# Designing a nanobody against a Streptomyces sigma factor

A phenylalanine near the very end of the target's chain offers a broad, greasy ring among charged neighbors. The target is a sigma-70 family RNA polymerase sigma factor from Streptomyces, possibly just one domain of it, and the binder is a 113-residue nanobody. Every structure and binding verdict here comes from computation, not experiment.

Target sequence: MRRARISDIRIGFEAFCEANREPYVRYAEKWIDDLAEARRCVEAVFDALEPRWVSVLGTQSPAARVWKDLRAEAAHRTPDVGSPAGKFHAVLRDDQADIVLLHHDLRLPLERAARLMGLDRPIAQALLRGAERDLSERFEA

Starting nanobody: QVQLQESGGGLVQPGGSLRLSCAASGTGYDLALMGWYRQAPGKERELVASILSPDLIKYAESVEGRFTISRDNVKNTLYLQMNSLKPEDTAMYYCRDFLDDSWGQGTQVTVSS

Structure prediction before any mutation:
């Protein structure tokens, strides 16, 4: 019983990492502009996540928690605002910048971007519309 | 720091077409928020078109249906295809990279009537 529960937890962690690795790397590349370093960024996030996986599963949105860790790690590996991601984060709130990058730059369907960020679909749609409006209004000067 | 250079302006008859280009150098993005503005003599500069992605393009009402903005990320070049030109379109046209707040020097478009 206890041994089977530990095995299920490890299988769940490995499945989460496998499902998210590719899109996480694509996102990290918008900060880092170096595929190998972007891969190391994502693996560092997963390495730090592994010992905390059970605690993270107890949160309301595990994907949202891991997403925040990914953003922080990618930004930390980026020396200034010269990257595409850094430039959008300088003019938009972090969640707004992320959903714009995922949907408009990486061309992910809104539903997939929402799942990566740990957002419900209606919340993700409102966030995206607000970001698009904010960008449009800034250029109407 | 992005440097922008417009080209493609000139003199054209009403109903004619022109294609403006804006070559960007200095920083390379896969994605940039860019736009075309114009300023006619005695008037304030106005936004003509802006682009973030093929799915997020905005046009001024006065040019919608006649002008098309596009971007070639490989060449780092922004385009404005202007069709069905009218004398009211006569202006100096500028491209802008909004995130760097960079402007080109402008290219003159004159539509004679």
């Amino acid at each position: 019983m206890r041994r089977a529960r530990i095995s299920d937890i490890r299988i769940g962690f490995e499945a989460f990492c496998e499902a998210n690795r590719e899109p996480y790397v694509r996102y990290a590349e918008k900060w880092i502009d170096d595929l190998a370093e972007a891969r190391r960024c994502v693996e560092a996030v997963f390495d730090a996540l592994e010992p905390r996986w059970v605690s993270v599963l107890g949160t309301q949105s595990p994907a949202a928690r891991v997403w925040k860790d990914l953003r922080a790690e990618a930004a930390h590996r980026t020396p200034d605002v010269g990257s595409p991601a850094g430039k959008f984060h300088a003019v938009l709130r972090d969640d707004q910048a992320d959903i714009v990058l995922l949907h408009h730059d990486l061309r992910l369907p809104l539903e997939r971007a929402a799942r990566l960020m740990g957002l419900d679909r209606p919340i993700a749609q409102a966030l995206l519309r607000g970001a698009e409006r904010d960008l449009s209004e800034r250029f109407e000067a | 720091q992005v440097q922008l250079q417009e080209s493609g302006g000139g003199l054209v008859q009403p109903g004619g077409s022109l294609r403006l280009s804006c070559a960007a150098s200095g920083t390379g993005y896969d994605l940039a928020l860019m736009g075309w503005y114009r300023q006619a003599p005695g008037k304030e500069r106005e936004l003509v078109a802006s682009i973030l992605s093929p799915d997020l393009i905005k046009y001024a009402e006065s040019v919608e249906g006649r002008f098309t903005i596009s971007r070639d990320n490989v060449k780092n070049t922004l385009y404005l295809q202007m069709n069905s030109l009218k004398p009211e379109d006569t202006a100096m046209y500028y491209c802008r990279d909004f995130l760097d707040d960079s402007w080109g020097q402008g290219t003159q478009v004159t539509v004679s009537s």

Numbering runs sequentially along each chain, with no antibody scheme. That ring is the target's Phe139, and the starting nanobody meets it with Leu33 in CDR1, Phe98 in CDR3, and framework residues Tyr37 and Leu47. CDR2 lies against the target's Phe88, His104, Arg107 and Glu132, while CDR1 and CDR3 both reach its Lys87.

Each trial mutates the best design so far, called the template, and is compared with it.

Trial 1. Problem: What happens with Y29G and L31F in CDR1, plus L99Y in CDR3? Solution: The combination is expected to hurt. In the template, binder Tyr29 rests on the target's Lys87, Leu99 touches the target's Lys87 and Phe88, and binder Leu31 has no consistent partner. The mutant cannot be placed on the target with confidence, so there are no new contacts to read and no single mutation to blame.

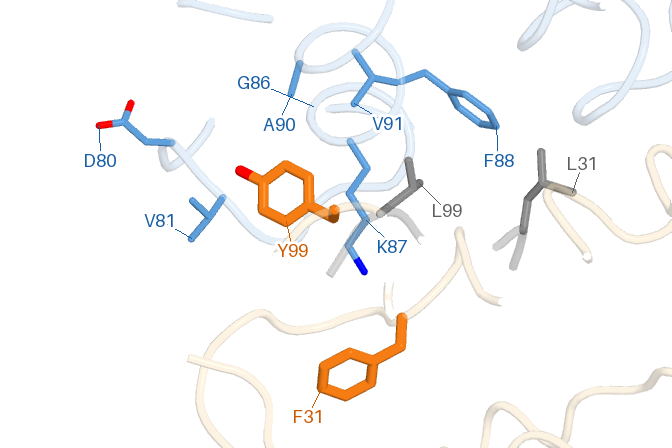
L99Y and L31F near target Lys87, Phe88 and Val91, with old side chains gray, new ones orange and target residues blue. In every panel, a dashed line is a polar contact in that particular model; the text follows the consensus of the predictions, so the two can differ.

Trial 2. Problem: How does the nanobody fare with L33I, D55E and L99G, one in each CDR? Solution: It is predicted to bind more weakly. Binder Leu33 normally lies against the target's Leu135 and Phe139, and binder Asp55 forms a salt bridge with the target's Arg107. Glutamate keeps that negative charge, while glycine strips away the side chain at 99. Again no reliable binding arrangement emerges, and the cause stays open.

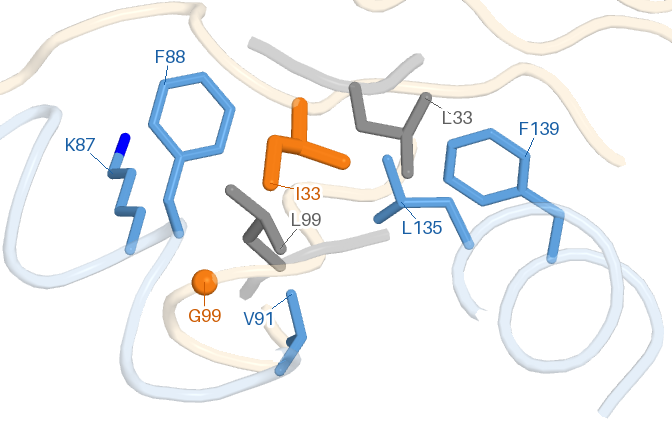
L33I and L99G beside target Lys87, Phe88, Leu135 and Phe139.

Trial 3. Problem: What does F98L do in CDR3? Solution: It is expected to help greatly. The binder's Phe98 touches only the target's Phe139, whereas leucine reaches Arg138 as well. Binder Tyr37 also settles against that target ring. A smaller, more flexible hydrophobic side chain probably lets this end of the target nestle closer to the framework. F98L joins the template.

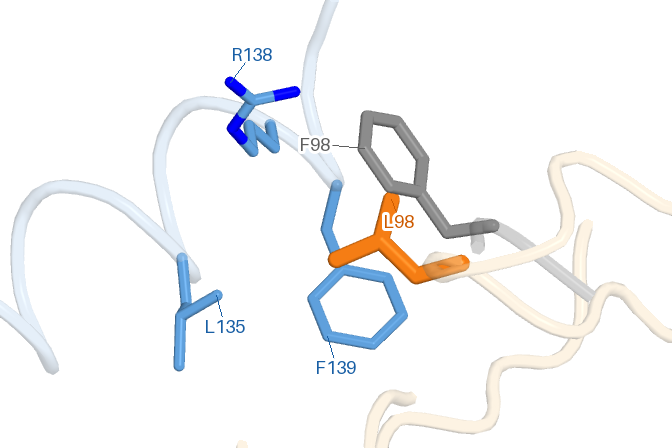
F98L beside target Leu135, Arg138 and Phe139.

Trial 4. Problem: What about D100H, further along CDR3? Solution: This design is a far poorer predicted binder. The binder's Asp100 makes a salt bridge with the target's Lys87, but histidine only grazes that lysine. Histidine is mostly uncharged at neutral pH, so the lost charge pairing is the likely cost.

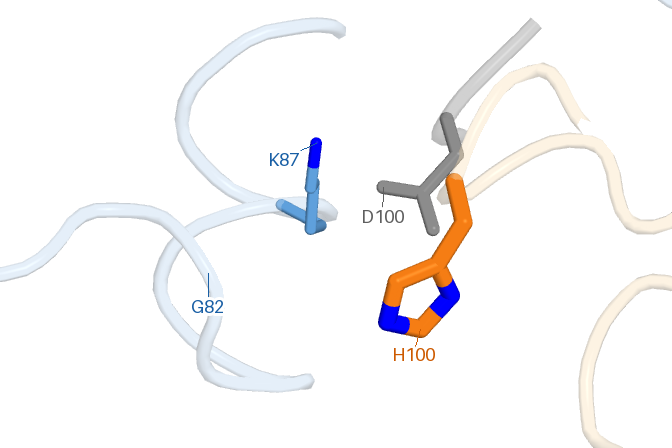
D100H near target Gly82 and Lys87.

Trial 5. Problem: How does L98Y compare? Solution: The nanobody is predicted to bind much more weakly. Tyrosine touches the target's Arg138 and Phe139 just as leucine does, but binder Tyr37 and Leu47 lose their packing against Phe139. Both aromatic residues tried at 98 trail leucine, which suggests that a ring here keeps the target from seating against the framework.

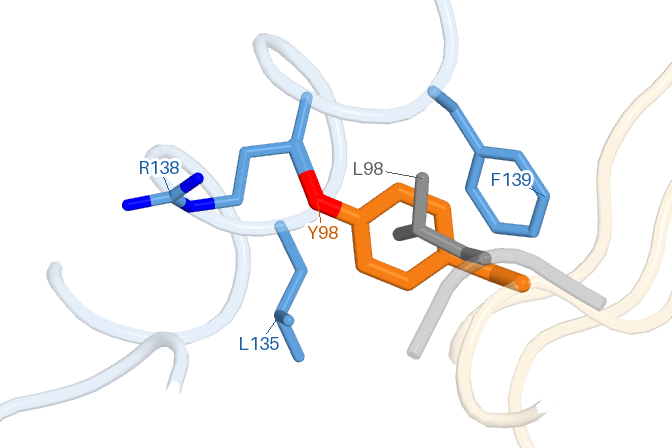
L98Y beside target Leu135, Arg138 and Phe139.

Trial 6. Problem: What comes of L33F in CDR1? Solution: Predicted binding is essentially unchanged. In this template, binder Leu33 contacts the target's Phe88 and Leu135, and phenylalanine trades Phe88 for Phe139. Binder Asp97 gains a salt bridge to the target's Lys87, while binder Tyr37, Leu47 and Ser50 stop packing against the target's Phe139. The gains and losses seem to cancel, and Leu33 stays.

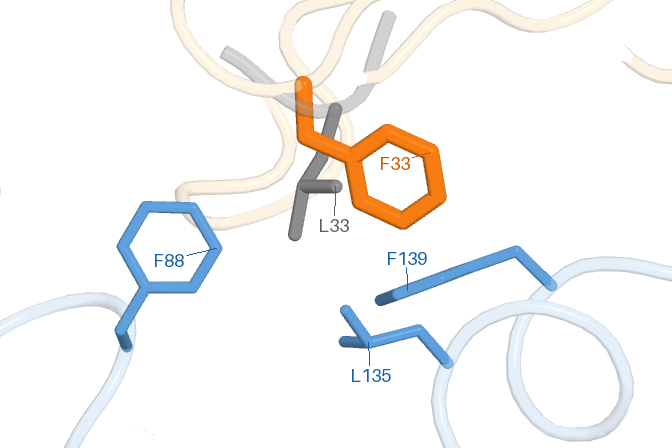
L33F among target Phe88, Leu135 and Phe139.

Trial 7. Problem: Does L56I in CDR2 make a difference? Solution: It is expected to hurt. Binder Leu56 spans the target's His104 and Glu132, but isoleucine keeps only Glu132. The hydrogen bond from binder Ser53 to the target's His104 also goes, as does the packing of binder Tyr37 on the target's Phe139. Isoleucine branches closer to the backbone, which may leave it poorly shaped to cover the histidine.

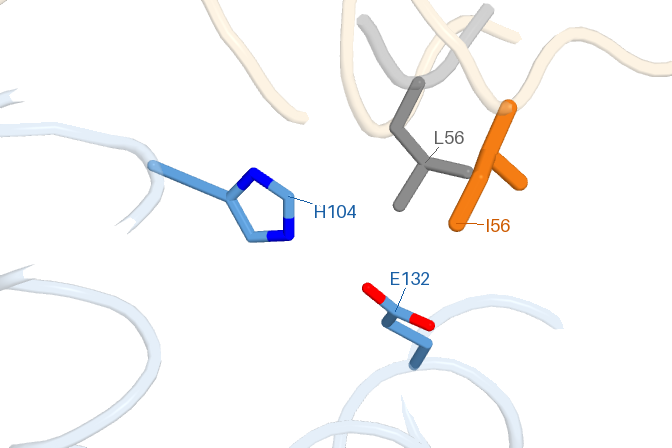
L56I beside target His104 and Glu132.

Trial 8. Problem: What follows from L52V, D55Y and L56F together in CDR2? Solution: The result is a far better predicted binder. Position 52 shifts from the target's His104 to its Phe88, while keeping Leu135. Binder Tyr55 gives up the salt bridge and instead lies against the target's Asp105 and Arg107, and binder Phe56 maintains contact with the target's His104 and Glu132. CDR1 resettles too: Asp30 and Ala32 gain backbone hydrogen bonds with the target's Lys87, and binder Leu33 picks up that lysine while leaving the target's Leu135. Binder Ser53 loses its earlier hydrogen bond to the target's His104, but binder Asp30 escapes the like charge of the target's Asp105. A better overall fit is plausible, though no one mutation can take the credit. All three enter the template.

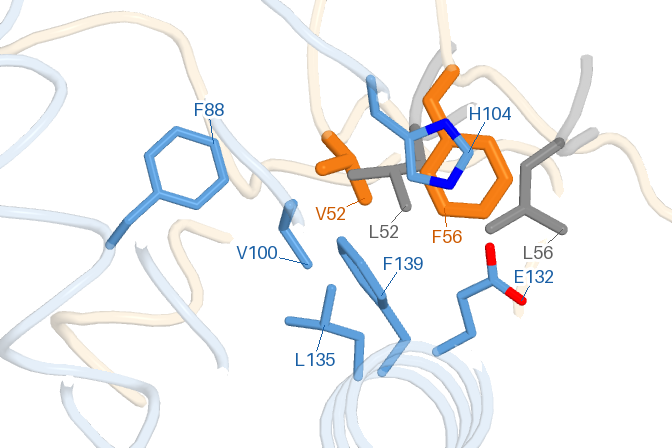
L52V and L56F near target Phe88, His104, Glu132 and Leu135.

Trial 9. Problem: What is the effect of Y29W and M34Y in CDR1, with S53R in CDR2? Solution: Together they are expected to hurt badly. Binder Tyr29 only brushes the target's Gly82, and tryptophan finds no stable partner. Position 34 stays marginal, brushing the target's Phe139 but no longer its Lys87. Binder Ser53 touches the target's Asp105 and hydrogen bonds to the His104 backbone. Arginine swaps that bond for a salt bridge to Asp105, but comes near the target's positive Lys30. CDR1 also loses contacts with the target's Pro84 and Lys87. Added bulk may unseat that loop, though the mutations cannot be separated.

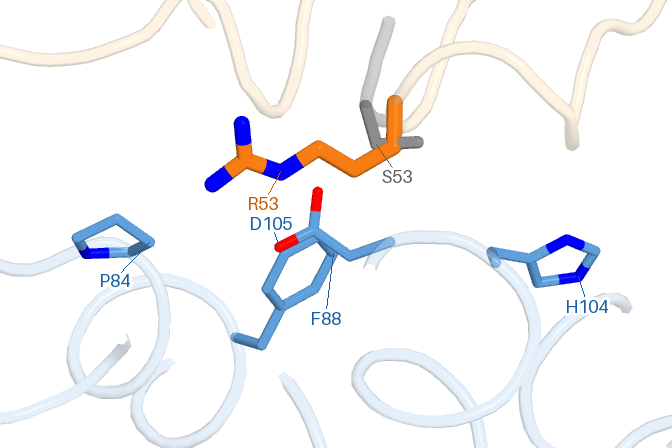
S53R near target Pro84, Phe88, His104 and Asp105.

Trial 10. Problem: How does S53T fare alone? Solution: The nanobody is predicted to bind more tightly. Threonine preserves serine's hydrogen bond to the target's His104 backbone and its contact with Asp105, and adds packing against the target's Phe88 and His104. Its extra methyl group probably fills a small gap, outweighing the contact lost between binder Leu47 and the target's Glu140. S53T is carried forward.

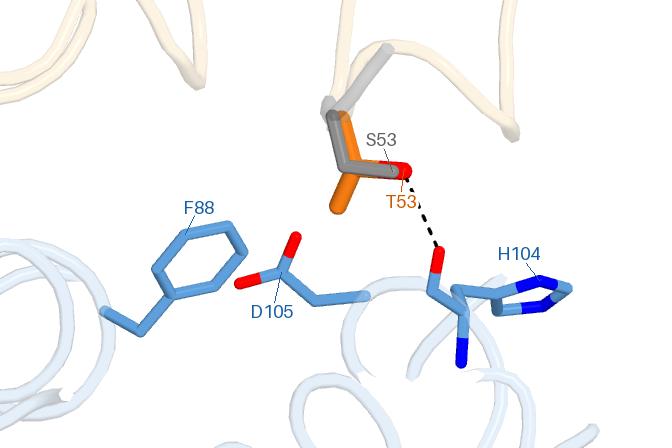
S53T among target Phe88, His104 and Asp105.

Trial 11. Problem: What does V52I do next door? Solution: It makes little predicted difference. Binder Val52 touches the target's Phe88 and Leu135, while isoleucine touches Leu135 and Phe139. Binder Lys58 also gains a hydrogen bond to the target's Ser136. Exchanging one aromatic neighbor for another looks like an even trade, and the template keeps valine.

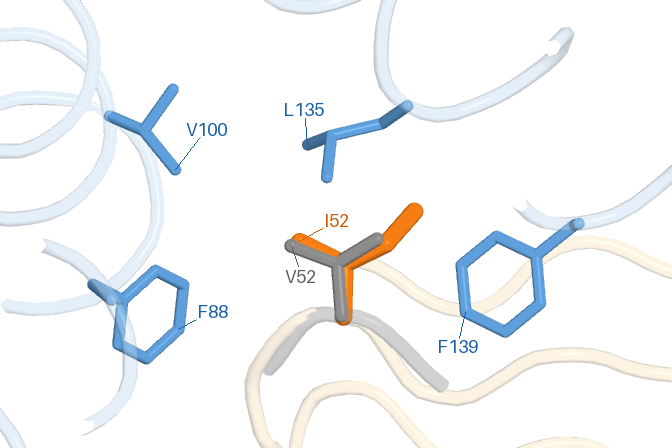
V52I among target Phe88, Leu135 and Phe139.

Trial 12. Problem: What happens with L33I by itself? Solution: It gives a poorer predicted binder. Binder Leu33 now sits against the target's Lys87, Phe88 and Val91, and isoleucine exchanges Lys87 for Phe139. Binder Val52 and Leu99 gain contacts with the target's Phe139 and Val91, respectively. Losing the lysine may matter, but the contacts do not clearly explain the decline.

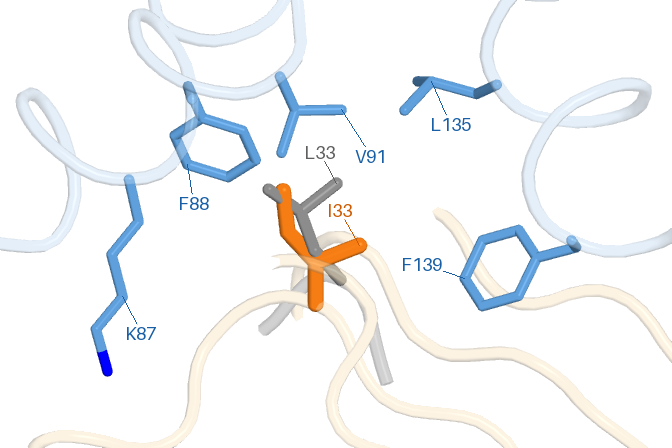
L33I among target Lys87, Phe88, Val91 and Phe139.

Trial 13. Problem: And L33W at the same position? Solution: Much weaker binding is predicted. Tryptophan keeps the target's Phe88 but leaves Lys87 and Val91 for Val100 and Leu135, and the nanobody shifts on the target. Binder Asp30 and Ala32 lose their backbone hydrogen bonds with the target's Lys87, and Asp30 comes away from the target's Pro84. Phenylalanine is tolerated here in an earlier template, so the likely trouble is the size of tryptophan's double ring.

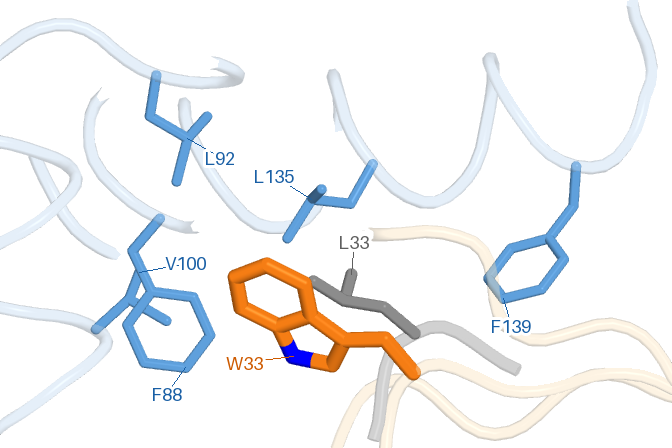
L33W near target Phe88, Val100 and Leu135, with the old binder laid onto the new pose.

Trial 14. Problem: What does T53E bring to CDR2? Solution: It is expected to hurt severely. Binder Thr53 fits against the target's Phe88, His104 and Asp105 and hydrogen bonds to the His104 backbone. Glutamate loses all of this and puts a negative charge beside Asp105. CDR1 also loses contacts with the target's Pro84 and Lys87, as it does in the design carrying Arg53. Repulsion and excess length probably both contribute.

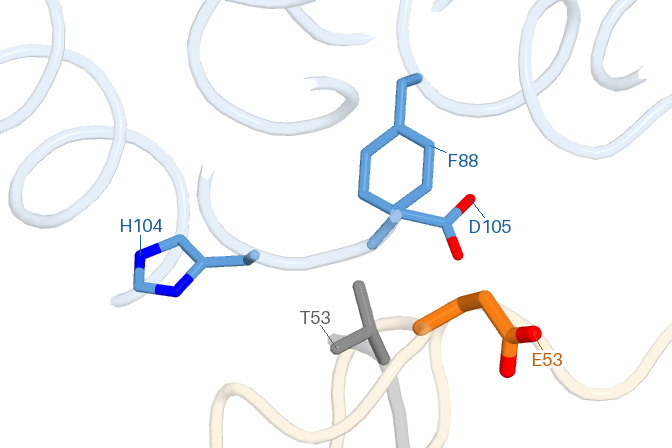
T53E beside target Phe88, His104 and Asp105.

Trial 15. Problem: Does T27Q in CDR1 matter? Solution: Predicted binding stays about level. Binder Thr27 has no lasting contact, while the longer glutamine reaches the target's Val81. A touch at the rim of the site apparently adds little, and the template is unchanged.

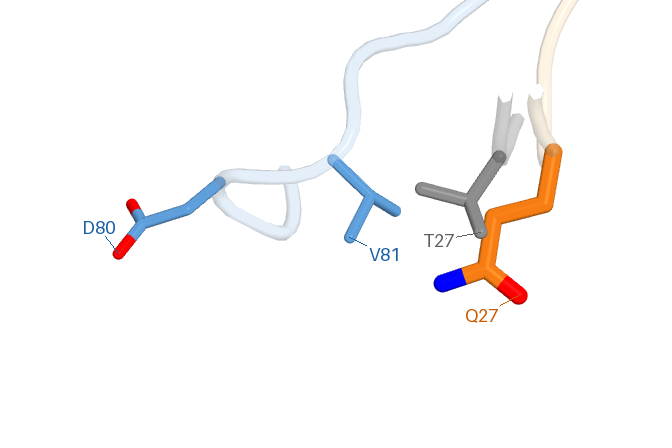
T27Q near target Asp80 and Val81.

Trial 16. Problem: What about L99M in CDR3? Solution: It is expected neither to help nor to hurt. Both side chains rest on the target's Lys87, and binder Leu47 regains contact with the target's Glu140. Either hydrophobic residue seems able to cover the lysine's carbon chain, so Leu99 remains.

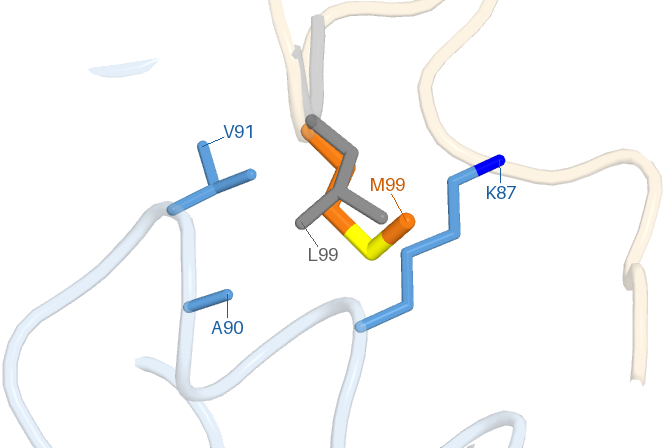
L99M near target Lys87, Ala90 and Val91.

The best design overall comes from trial 10 and carries L52V, S53T, D55Y, L56F and F98L. It is a far better predicted binder than the start, with a confidently modelled interface.

Final nanobody: QVQLQESGGGLVQPGGSLRLSCAASGTGYDLALMGWYRQAPGKERELVASIVTPYFIKYAESVEGRFTISRDNVKNTLYLQMNSLKPEDTAMYYCRDLLDDSWGQGTQVTVSS

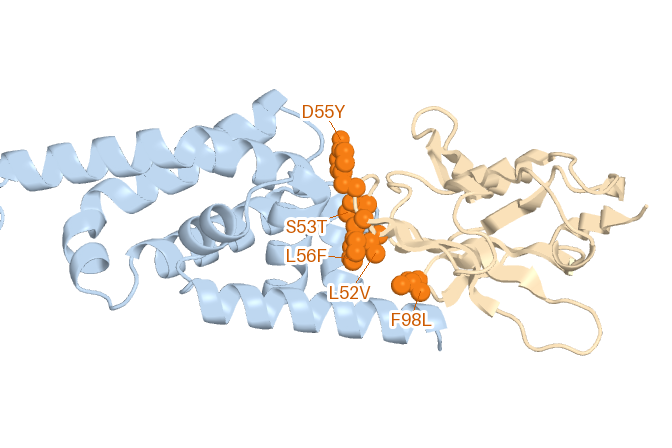
The final complex, with the target pale blue, the binder pale orange and side chains that differ from the start as orange spheres.

So what does this target want? Around its Arg138 and Phe139, the predictions favor leucine over an aromatic ring at binder position 98. Binder Leu47 and Ser50 help enclose the target's ring, while binder Tyr37 and Arg96 hydrogen bond to the backbone there.

At the target's Lys87, they favor nearby negative charge, backbone hydrogen bonds from binder Asp30 and Ala32, and leucine or methionine at 99. Binder Asp97 supplies the salt bridge in the final model, and Asp100 is worth keeping given the predicted cost of histidine there.

Around the target's Phe88, moderate hydrophobic side chains do best: leucine at binder position 33, and valine or isoleucine at 52. Beside the target's His104 and Asp105, the predictions favor a small hydroxyl-bearing residue at 53, preferably threonine. Binder Tyr55 and Phe56 cover the neighboring polar surface, though their predicted benefit is seen only together with Val52.

The predictions argue against tryptophan at 33, isoleucine at 33 or 56, glutamate at 53 and tyrosine at 98. Several of these disturb contacts beyond their own position, so judge each side chain by how the rest of the interface settles around it.